Q: The target is a plasmid pRiA4b Orf3-like domain-containing protein from Flavobacteriales.

Target sequence: MIYRLRVILDNDTDDDIFRDIEINKSANLEDFHNSITQSFGFEGNEMASFYLSDKEWNQGEEISLFDLGDIGQTNRLMSDVLMESEINNDNNRIIYVYDFLNLWTFLIELVEIVELNSGVNYPNLIFSKGQIPSTVPEKKFKAEKRFDEENEDDELGNYNEYDDFYN

Starting minibinder: MSSSELRKKLRKQAKEVVAEIEKEFAEKGEYLEEKYGKEFVIKLKLIVVYEVQKGYWQILWEETKGKRREYERRIRRR

Predicted complex (target, then binder):
């Protein structure tokens, strides 16, 4: 059986930014994490976590990408947790955070469970809307980005320049 | 304050705190490396940095609770 999930960027703009992903229900959360990062064009080299959730989006247990060893919290790891063990029709919401420095947060909902299609390779990106805001990870990107590949408006040209991105 | 403005403010503060933590580890970590090994000190720093950053994410998450209800409405129309 295949899970269809909608992965929605939690932002404050009117633009909807989301991806619909098909993945085998027996995949682990690291496989899902990888499909999410690939669908949004992230490099996938940042810290990330899933948080179990409920119908109100309350934060529950953290399941981490990396093992920080015996000196830290003993979180379950994404590679050790099957999607079907935590996500189903009765518990269909999960939170995903990518890059705790940039604070990209995603609201994820299991939308549908379907039969496997032998003509399709899974995981499969079935719908894509919107792009991540222009605050692409600067520290990972500076040499390649060439600094202002996507124009930031710099209206003043003075010494005190703030982000003038208002709603 | 918009979620975008709050996120930028928290991002800046987190970077400043993390830089200070890394400075402390560079100056005072030698004892721990000698006693417990370099791998231990690297992991400890990662944990401390991660917890600080996660704390800032938690602040953002709490402050944007109302906007998540609005997103649910829009998503249902699709």
């Amino acid at each position: 059986m295949i899970y269809r999930l909608r992965v929605i960027l939690d932002n404050d703009t009117d633009d909807d930014i989301f991806r619909d992903i098909e993945i085998n229900k027996s995949a682990n959360l690291e496989d899902f994490h990888n499909s999410i990062t690939q669908s949004f064009g992230f490099e996938g080299n940042e810290m990330a976590s899933f948080y179990l959730s409920d119908k109100e989006w309350n934060q529950g247990e953290e399941i981490s990408l990396f093992d920080l060893g015996d000196i830290g919290q003993t979180n379950r790891l994404m590679s050790d947790v099957l999607m079907e063990s935590e996500i189903n029709n009765d518990n269909n919401r999960i939170i995903y955070v990518y890059d705790f420095l940039n604070l990209w947060t995603f609201l994820i909902e299991l939308v549908e469970i379907v039969e496997l299609n032998s003509g399709v390779n899974y995981p499969n990106l079935i719908f894509s809307k919107g792009q991540i805001p222009s605050t692409v990870p600067e520290k990972k990107f500076k040499a390649e980005k060439r600094f202002d590949e996507e124009n930031e408006d710099d209206e003043l040209g003075n010494y005190n320049e703030y982000d003038d991105f208002y709603n | 304050m918009s979620s975008s403005e709050l996120r930028k403010k928290l991002r800046k503060q987190a970077k400043e705190v993390v830089a200070e933590i890394e400075k402390e580890f560079a100056e005072k970590g030698e004892y721990l490396e000698e006693k417990y090994g370099k791998e231990f000190v690297i992991k400890l720093k990662l944990i401390v940095v991660y917890e600080v950053q996660k704390g800032y994410w938690q602040i953002l998450w709490e402050e944007t609770k109302g906007k998540r209800r609005e997103y649910e409405r829009r998503i249902r129309r699709r």

A: All the structures and binding changes discussed here are computed predictions, not measurements.

Q: If I introduce R78Q at the binder's tail, does predicted binding go down?

A: No, it holds about steady. Arg78 forms a salt bridge with target Asp16 but sits near the like-charged Lys129. Glutamine gives up both the attraction and the repulsion, which may cancel, and only grazes target Arg6 and Phe18 in a shifted pose. The starting design stays.

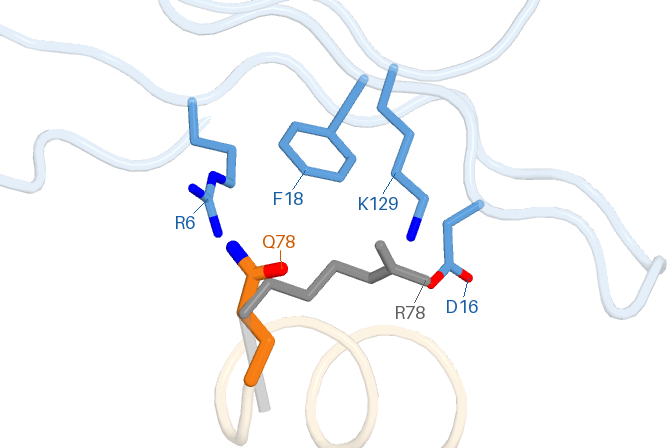
R78Q, with the old side chain gray, the new one orange and target Arg6, Asp16, Phe18 and Lys129 blue. The close-ups each come from a single predicted structure, whose polar contacts are dashed; a bond that most other predictions lack is treated as absent in the text.

Q: Is the variant with R7K in helix 1 and W57I in helix 2 predicted to bind more tightly than the best design so far?

A: No, less tightly. Binder Arg7 hydrogen-bonds to the backbone of target Asp10. Binder Trp57 lies against target Tyr51, Gln59, Val97, Phe100, Leu103 and Thr105, also hydrogen-bonding to Thr105. Isoleucine probably cannot fill that space, but the variant has no reliable pose, and neither substitution can be singled out.

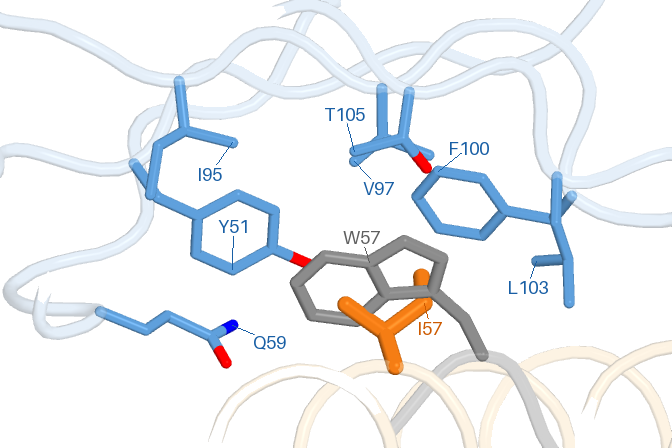
W57I amid target Tyr51, Val97, Phe100, Leu103 and Thr105.

Q: Does E51K, in helix 2, favour or disfavour binding in the model?

A: It does neither. Binder Glu51 only brushes target Gln73, and lysine finds no lasting partner, which may be why the charge reversal is tolerated despite a shift in pose. It is not kept.

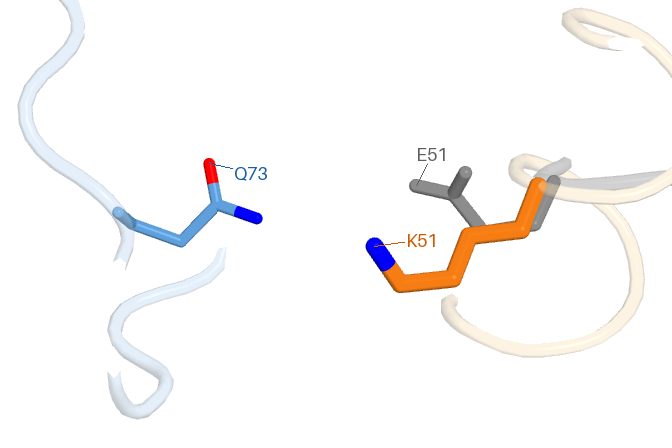
E51K near target Gln73, with the old binder laid onto the new pose.

Q: Does A14N, in helix 1, improve predicted affinity?

A: Yes, it improves. Binder Ala14 has no stable contact, whereas asparagine hydrogen-bonds to the backbone of target Phe100 and Leu101 and rests against Leu101. Its amide seems well suited to this loop's backbone. The pose shifts, bringing binder Val18 against Leu101 too. This becomes the best design so far.

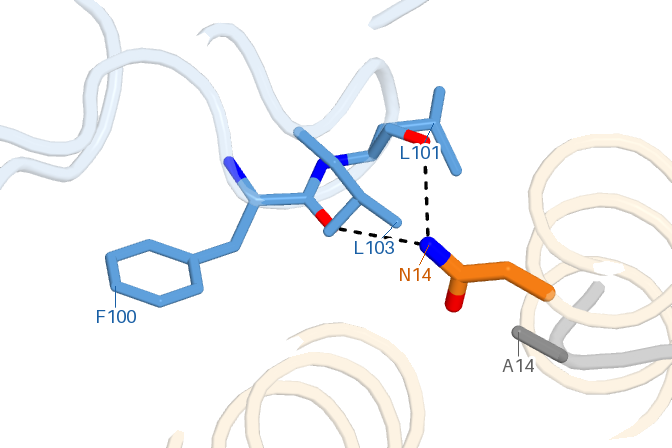
A14N beside target Phe100, Leu101 and Leu103.

Q: Predict the consequence of W61Y in helix 2, with K65R in the following loop.

A: Probably stronger engagement. Binder Trp61 lies against target Trp57, Ile95, Thr105 and Leu107. Tyrosine keeps Ile95 and Thr105 and hydrogen-bonds to the backbone of target Trp57. Binder Arg65 hydrogen-bonds to target Asn58, where lysine had no regular partner. Either new bond could help, and both substitutions are carried forward.

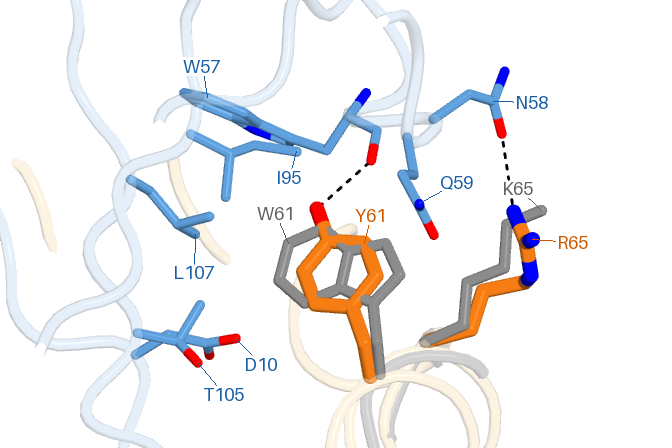
W61Y and K65R near target Trp57, Asn58, Ile95 and Thr105.

Q: Might R7K, paired with K43L in helix 2, be expected to bind more poorly?

A: Yes, much poorer binding is expected. Binder Arg7 now engages target Asp10, Asn11 and Asp12, with salt bridges to both aspartates, while lysine merely touches Asp12. Binder Leu43 gains contact with target Leu68 and Ile71. Both variants containing R7K fare worse, suggesting that this acidic loop prefers arginine's branched head, though neither isolates the substitution.

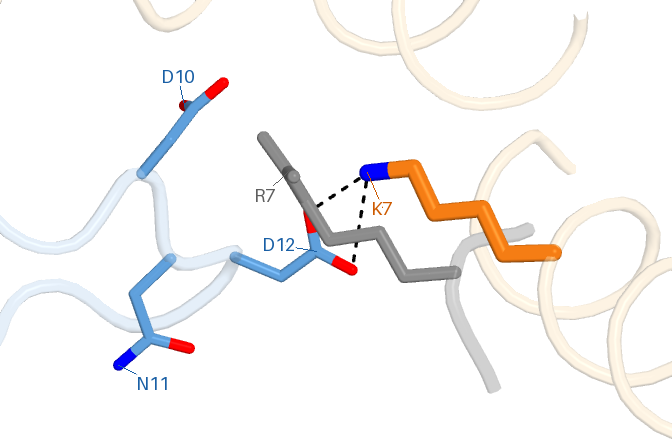
R7K beside target Asp10, Asn11 and Asp12.

Q: If I introduce E72A in helix 3 together with R78Q, does predicted binding go down?

A: No, it goes up. Binder Glu72 pairs with target Arg93 but lies near the like-charged Glu109; alanine removes that conflict and nestles against target Trp57. In a shifted pose, binder Gln78 hydrogen-bonds to target Asp16 and Lys129 and touches Phe18, where arginine had lost its hold. R78Q alone was neutral in the starting design, so the gain may need E72A or the changed background. Both are kept.

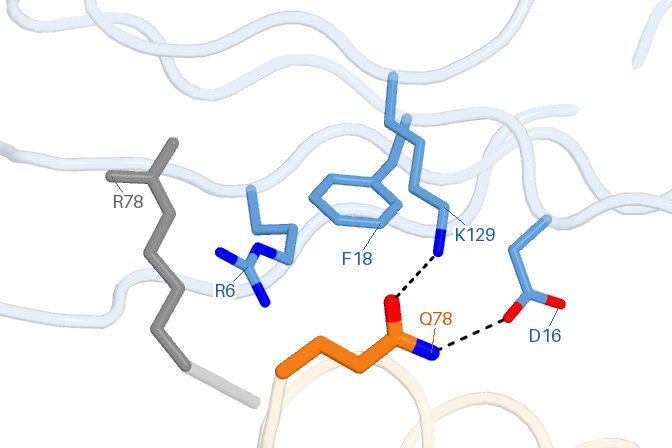
R78Q near target Asp16, Phe18 and Lys129, with the old binder laid onto the new pose.

Q: With Q53W in helix 2 and R74H in helix 3, is predicted binding tighter than for the best design so far?

A: No, far weaker. Tryptophan lies against target Val97, Phe100 and Leu103 but forfeits binder Gln53's hydrogen bond to the Phe100 backbone. Histidine reduces binder Arg74's salt bridge with target Asp16 to a hydrogen bond. The added nonpolar contact apparently cannot compensate, though either substitution could be responsible.

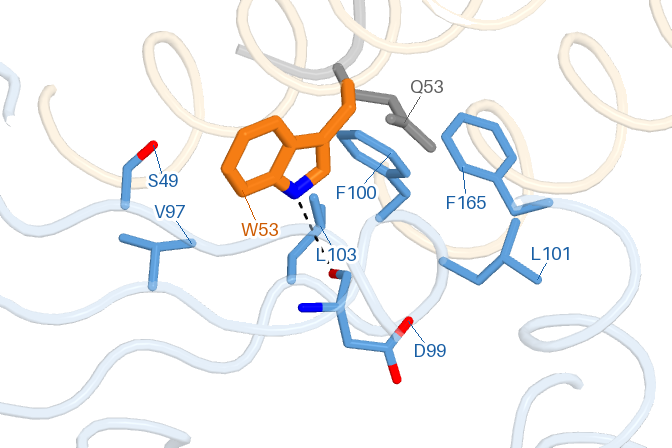
Q53W beside target Val97, Phe100 and Leu103.

Q: Comment on whether Y61L favours or disfavours binding.

A: It is predicted to disfavour binding. Leucine touches target Gln59 and Ile95 but loses tyrosine's contact with Thr105 and its bond to the target's Trp57 backbone. Binder Arg68 also loses its salt bridge with target Asp10. An aromatic ring probably fits this site better.

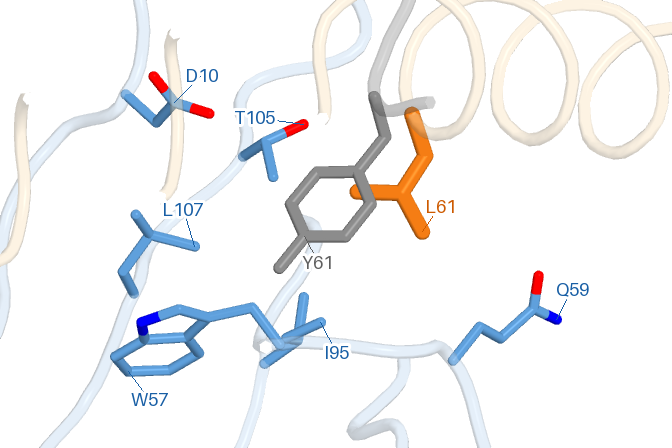
Y61L near target Trp57, Gln59, Ile95 and Thr105.

Q: Do S3A in helix 1 and R76K in helix 3 together improve predicted affinity?

A: No, it drops sharply. Binder Ala3 sits against target Asp12, which serine only skims. Lysine keeps binder Arg76's salt bridge with target Glu109, but the backbone hydrogen bond to target Arg6 disappears. These modest changes do not readily explain so large a drop.

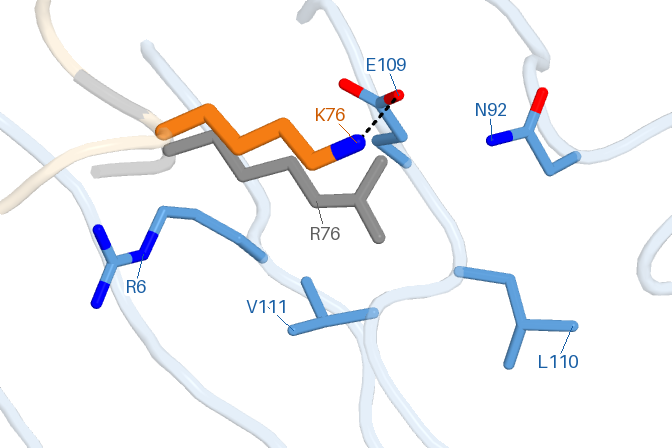
R76K near target Arg6 and Glu109.

Q: What is the predicted consequence of K54I in helix 2 with Y71H in helix 3?

A: Probably weaker engagement. Isoleucine cannot replace binder Lys54's salt bridge with target Glu62, and the smaller histidine hardly reaches target Ile8, where binder Tyr71 rests. The pose shifts, and either loss could matter.

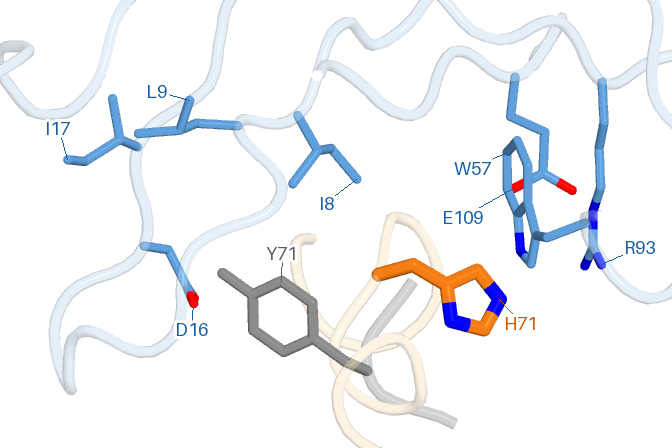
Y71H near target Ile8.

Q: Might L60Y, in helix 2, be expected to bind more poorly?

A: Yes, poorer binding is expected. Tyrosine keeps binder Leu60's contact with target Leu103 and adds a hydrogen bond to the target's Asp10 backbone. However, the pose shifts, and binder Arg7 loses its salt bridge with Asp10 and Arg11 its bond to target Asn11. The larger ring may disturb that network.

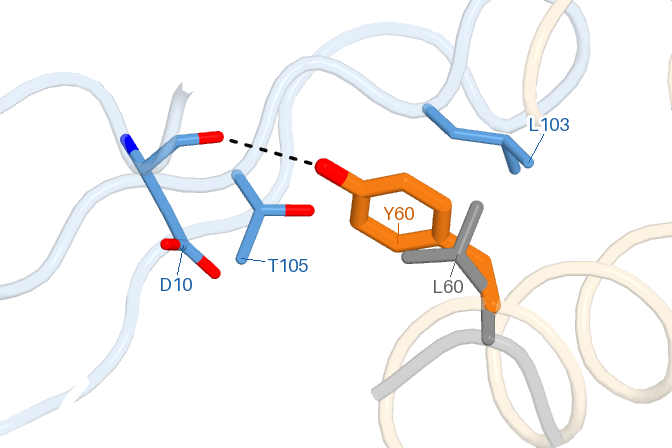
L60Y near target Asp10, Leu103 and Thr105.

Q: If I introduce R68E in helix 3 along with Q78N, does predicted binding go down?

A: Yes, steeply. Binder Arg68 pairs with target Asp10 and lies against target Trp57 and Leu107; glutamate instead puts a negative charge beside Asp10. The shorter Asn78 loses glutamine's bonds to target Asp16 and Lys129, and the pose shifts. Repulsion is a plausible cause, but the two effects cannot be separated.

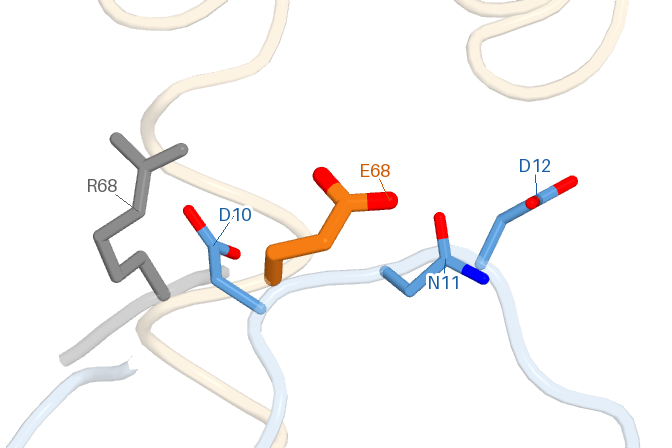
R68E near target Asp10, Asn11 and Asp12, with the old binder laid onto the new pose.

Q: Is the S3I variant predicted to bind more tightly than the best design so far?

A: No, much less tightly. Isoleucine presses against target Asp12, while binder Arg7 loses its salt bridge with target Asp10 and Arg11 its bond to target Asn11. Together with the S3A variant, this suggests that a nonpolar group suits the acidic loop poorly, or that serine helps stabilize the start of helix 1.

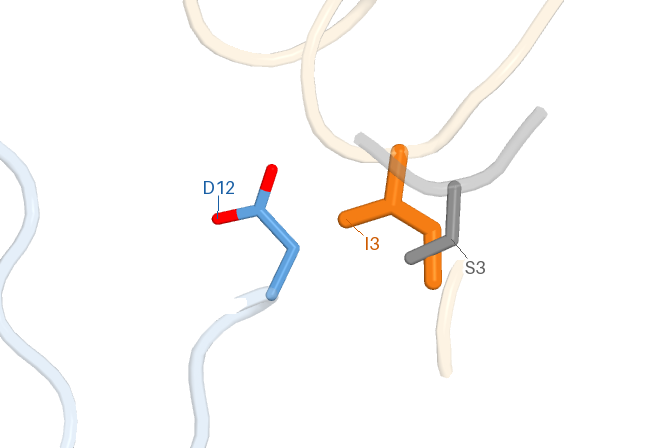
S3I beside target Asp12.

Q: In the model, does Y50F with Y61W, both in helix 2, favour or disfavour binding?

A: It does neither. Phenylalanine keeps binder Tyr50's contacts with target Met47, Leu68 and Phe100 but loses the hydrogen bonds to Ser49 and Glu62. Binder Trp61 trades tyrosine's backbone bond for broader contact, including target Trp57 and Leu107. The rings may matter more than their hydroxyls, unless opposing effects cancel. The pair is not kept.

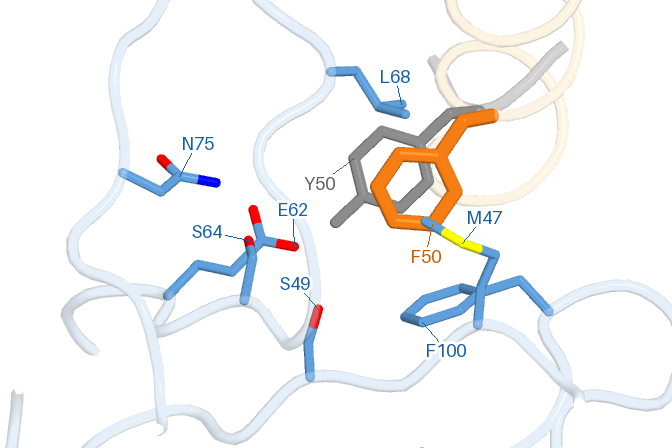
Y50F among target Met47, Ser49, Glu62, Leu68 and Phe100.

Q: Does R11Q, in helix 1, improve predicted affinity?

A: No, it drops. Glutamine retains binder Arg11's hydrogen bond to the backbone of target Asn102 and touches Leu103, but loses the bond to target Asn11. Binder Arg7's salt bridge with target Asp10 also goes. Arginine's reach probably helps it span both target loops.

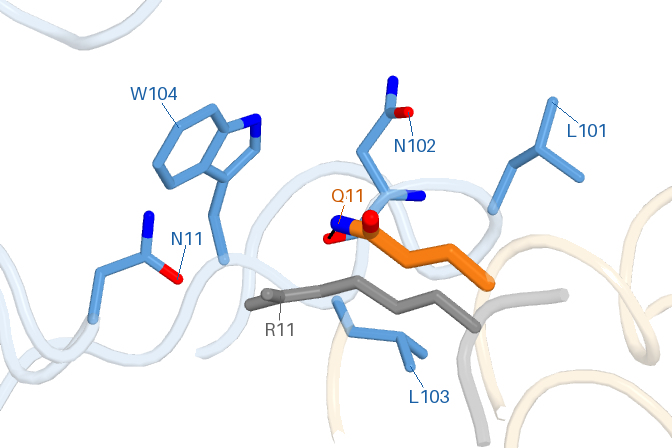
R11Q near target Asn11, Asn102 and Leu103.

Q: Which design is best overall?

A: The one carrying A14N, W61Y, K65R, E72A and R78Q. It is predicted to bind far better than the start, with a confidently modelled interface.

Final sequence: MSSSELRKKLRKQNKEVVAEIEKEFAEKGEYLEEKYGKEFVIKLKLIVVYEVQKGYWQILYEETRGKRREYARRIRRQ

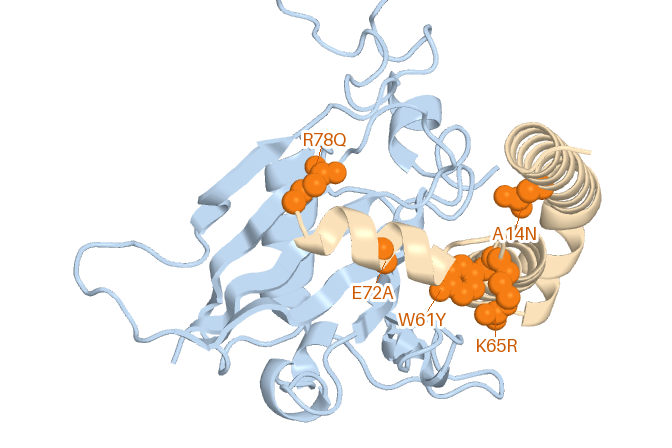
The final complex, with the target pale blue, the binder pale orange and side chains differing from the start as orange spheres.

Q: What does this target want from a binder?

A: The predictions favour an aromatic centre on helix 2: binder Tyr50 or possibly phenylalanine against target Met47, Leu68 and Phe100, Trp57 against target Tyr51, Val97, Leu103 and Thr105, and tyrosine or tryptophan at 61 against target Ile95.

Around that centre, they favour binder arginines at 7, 11 and 68 facing the target's Asp10 loop, and amides at 14 and 53 for the backbone around target Phe100. Binder Lys54, Arg74 and Arg76 meet target Glu62, Asp16 and Glu109, while Ala72 and Gln78 suit spots with mixed charges. Many of these preferences rest on paired substitutions, so they are less certain individually.

The predictions argue against nonpolar residues at binder position 3, tyrosine at 60, leucine at 61 and, probably, negative charge near target Asp10. A new contact tends not to pay when it disturbs the arginine network around that loop.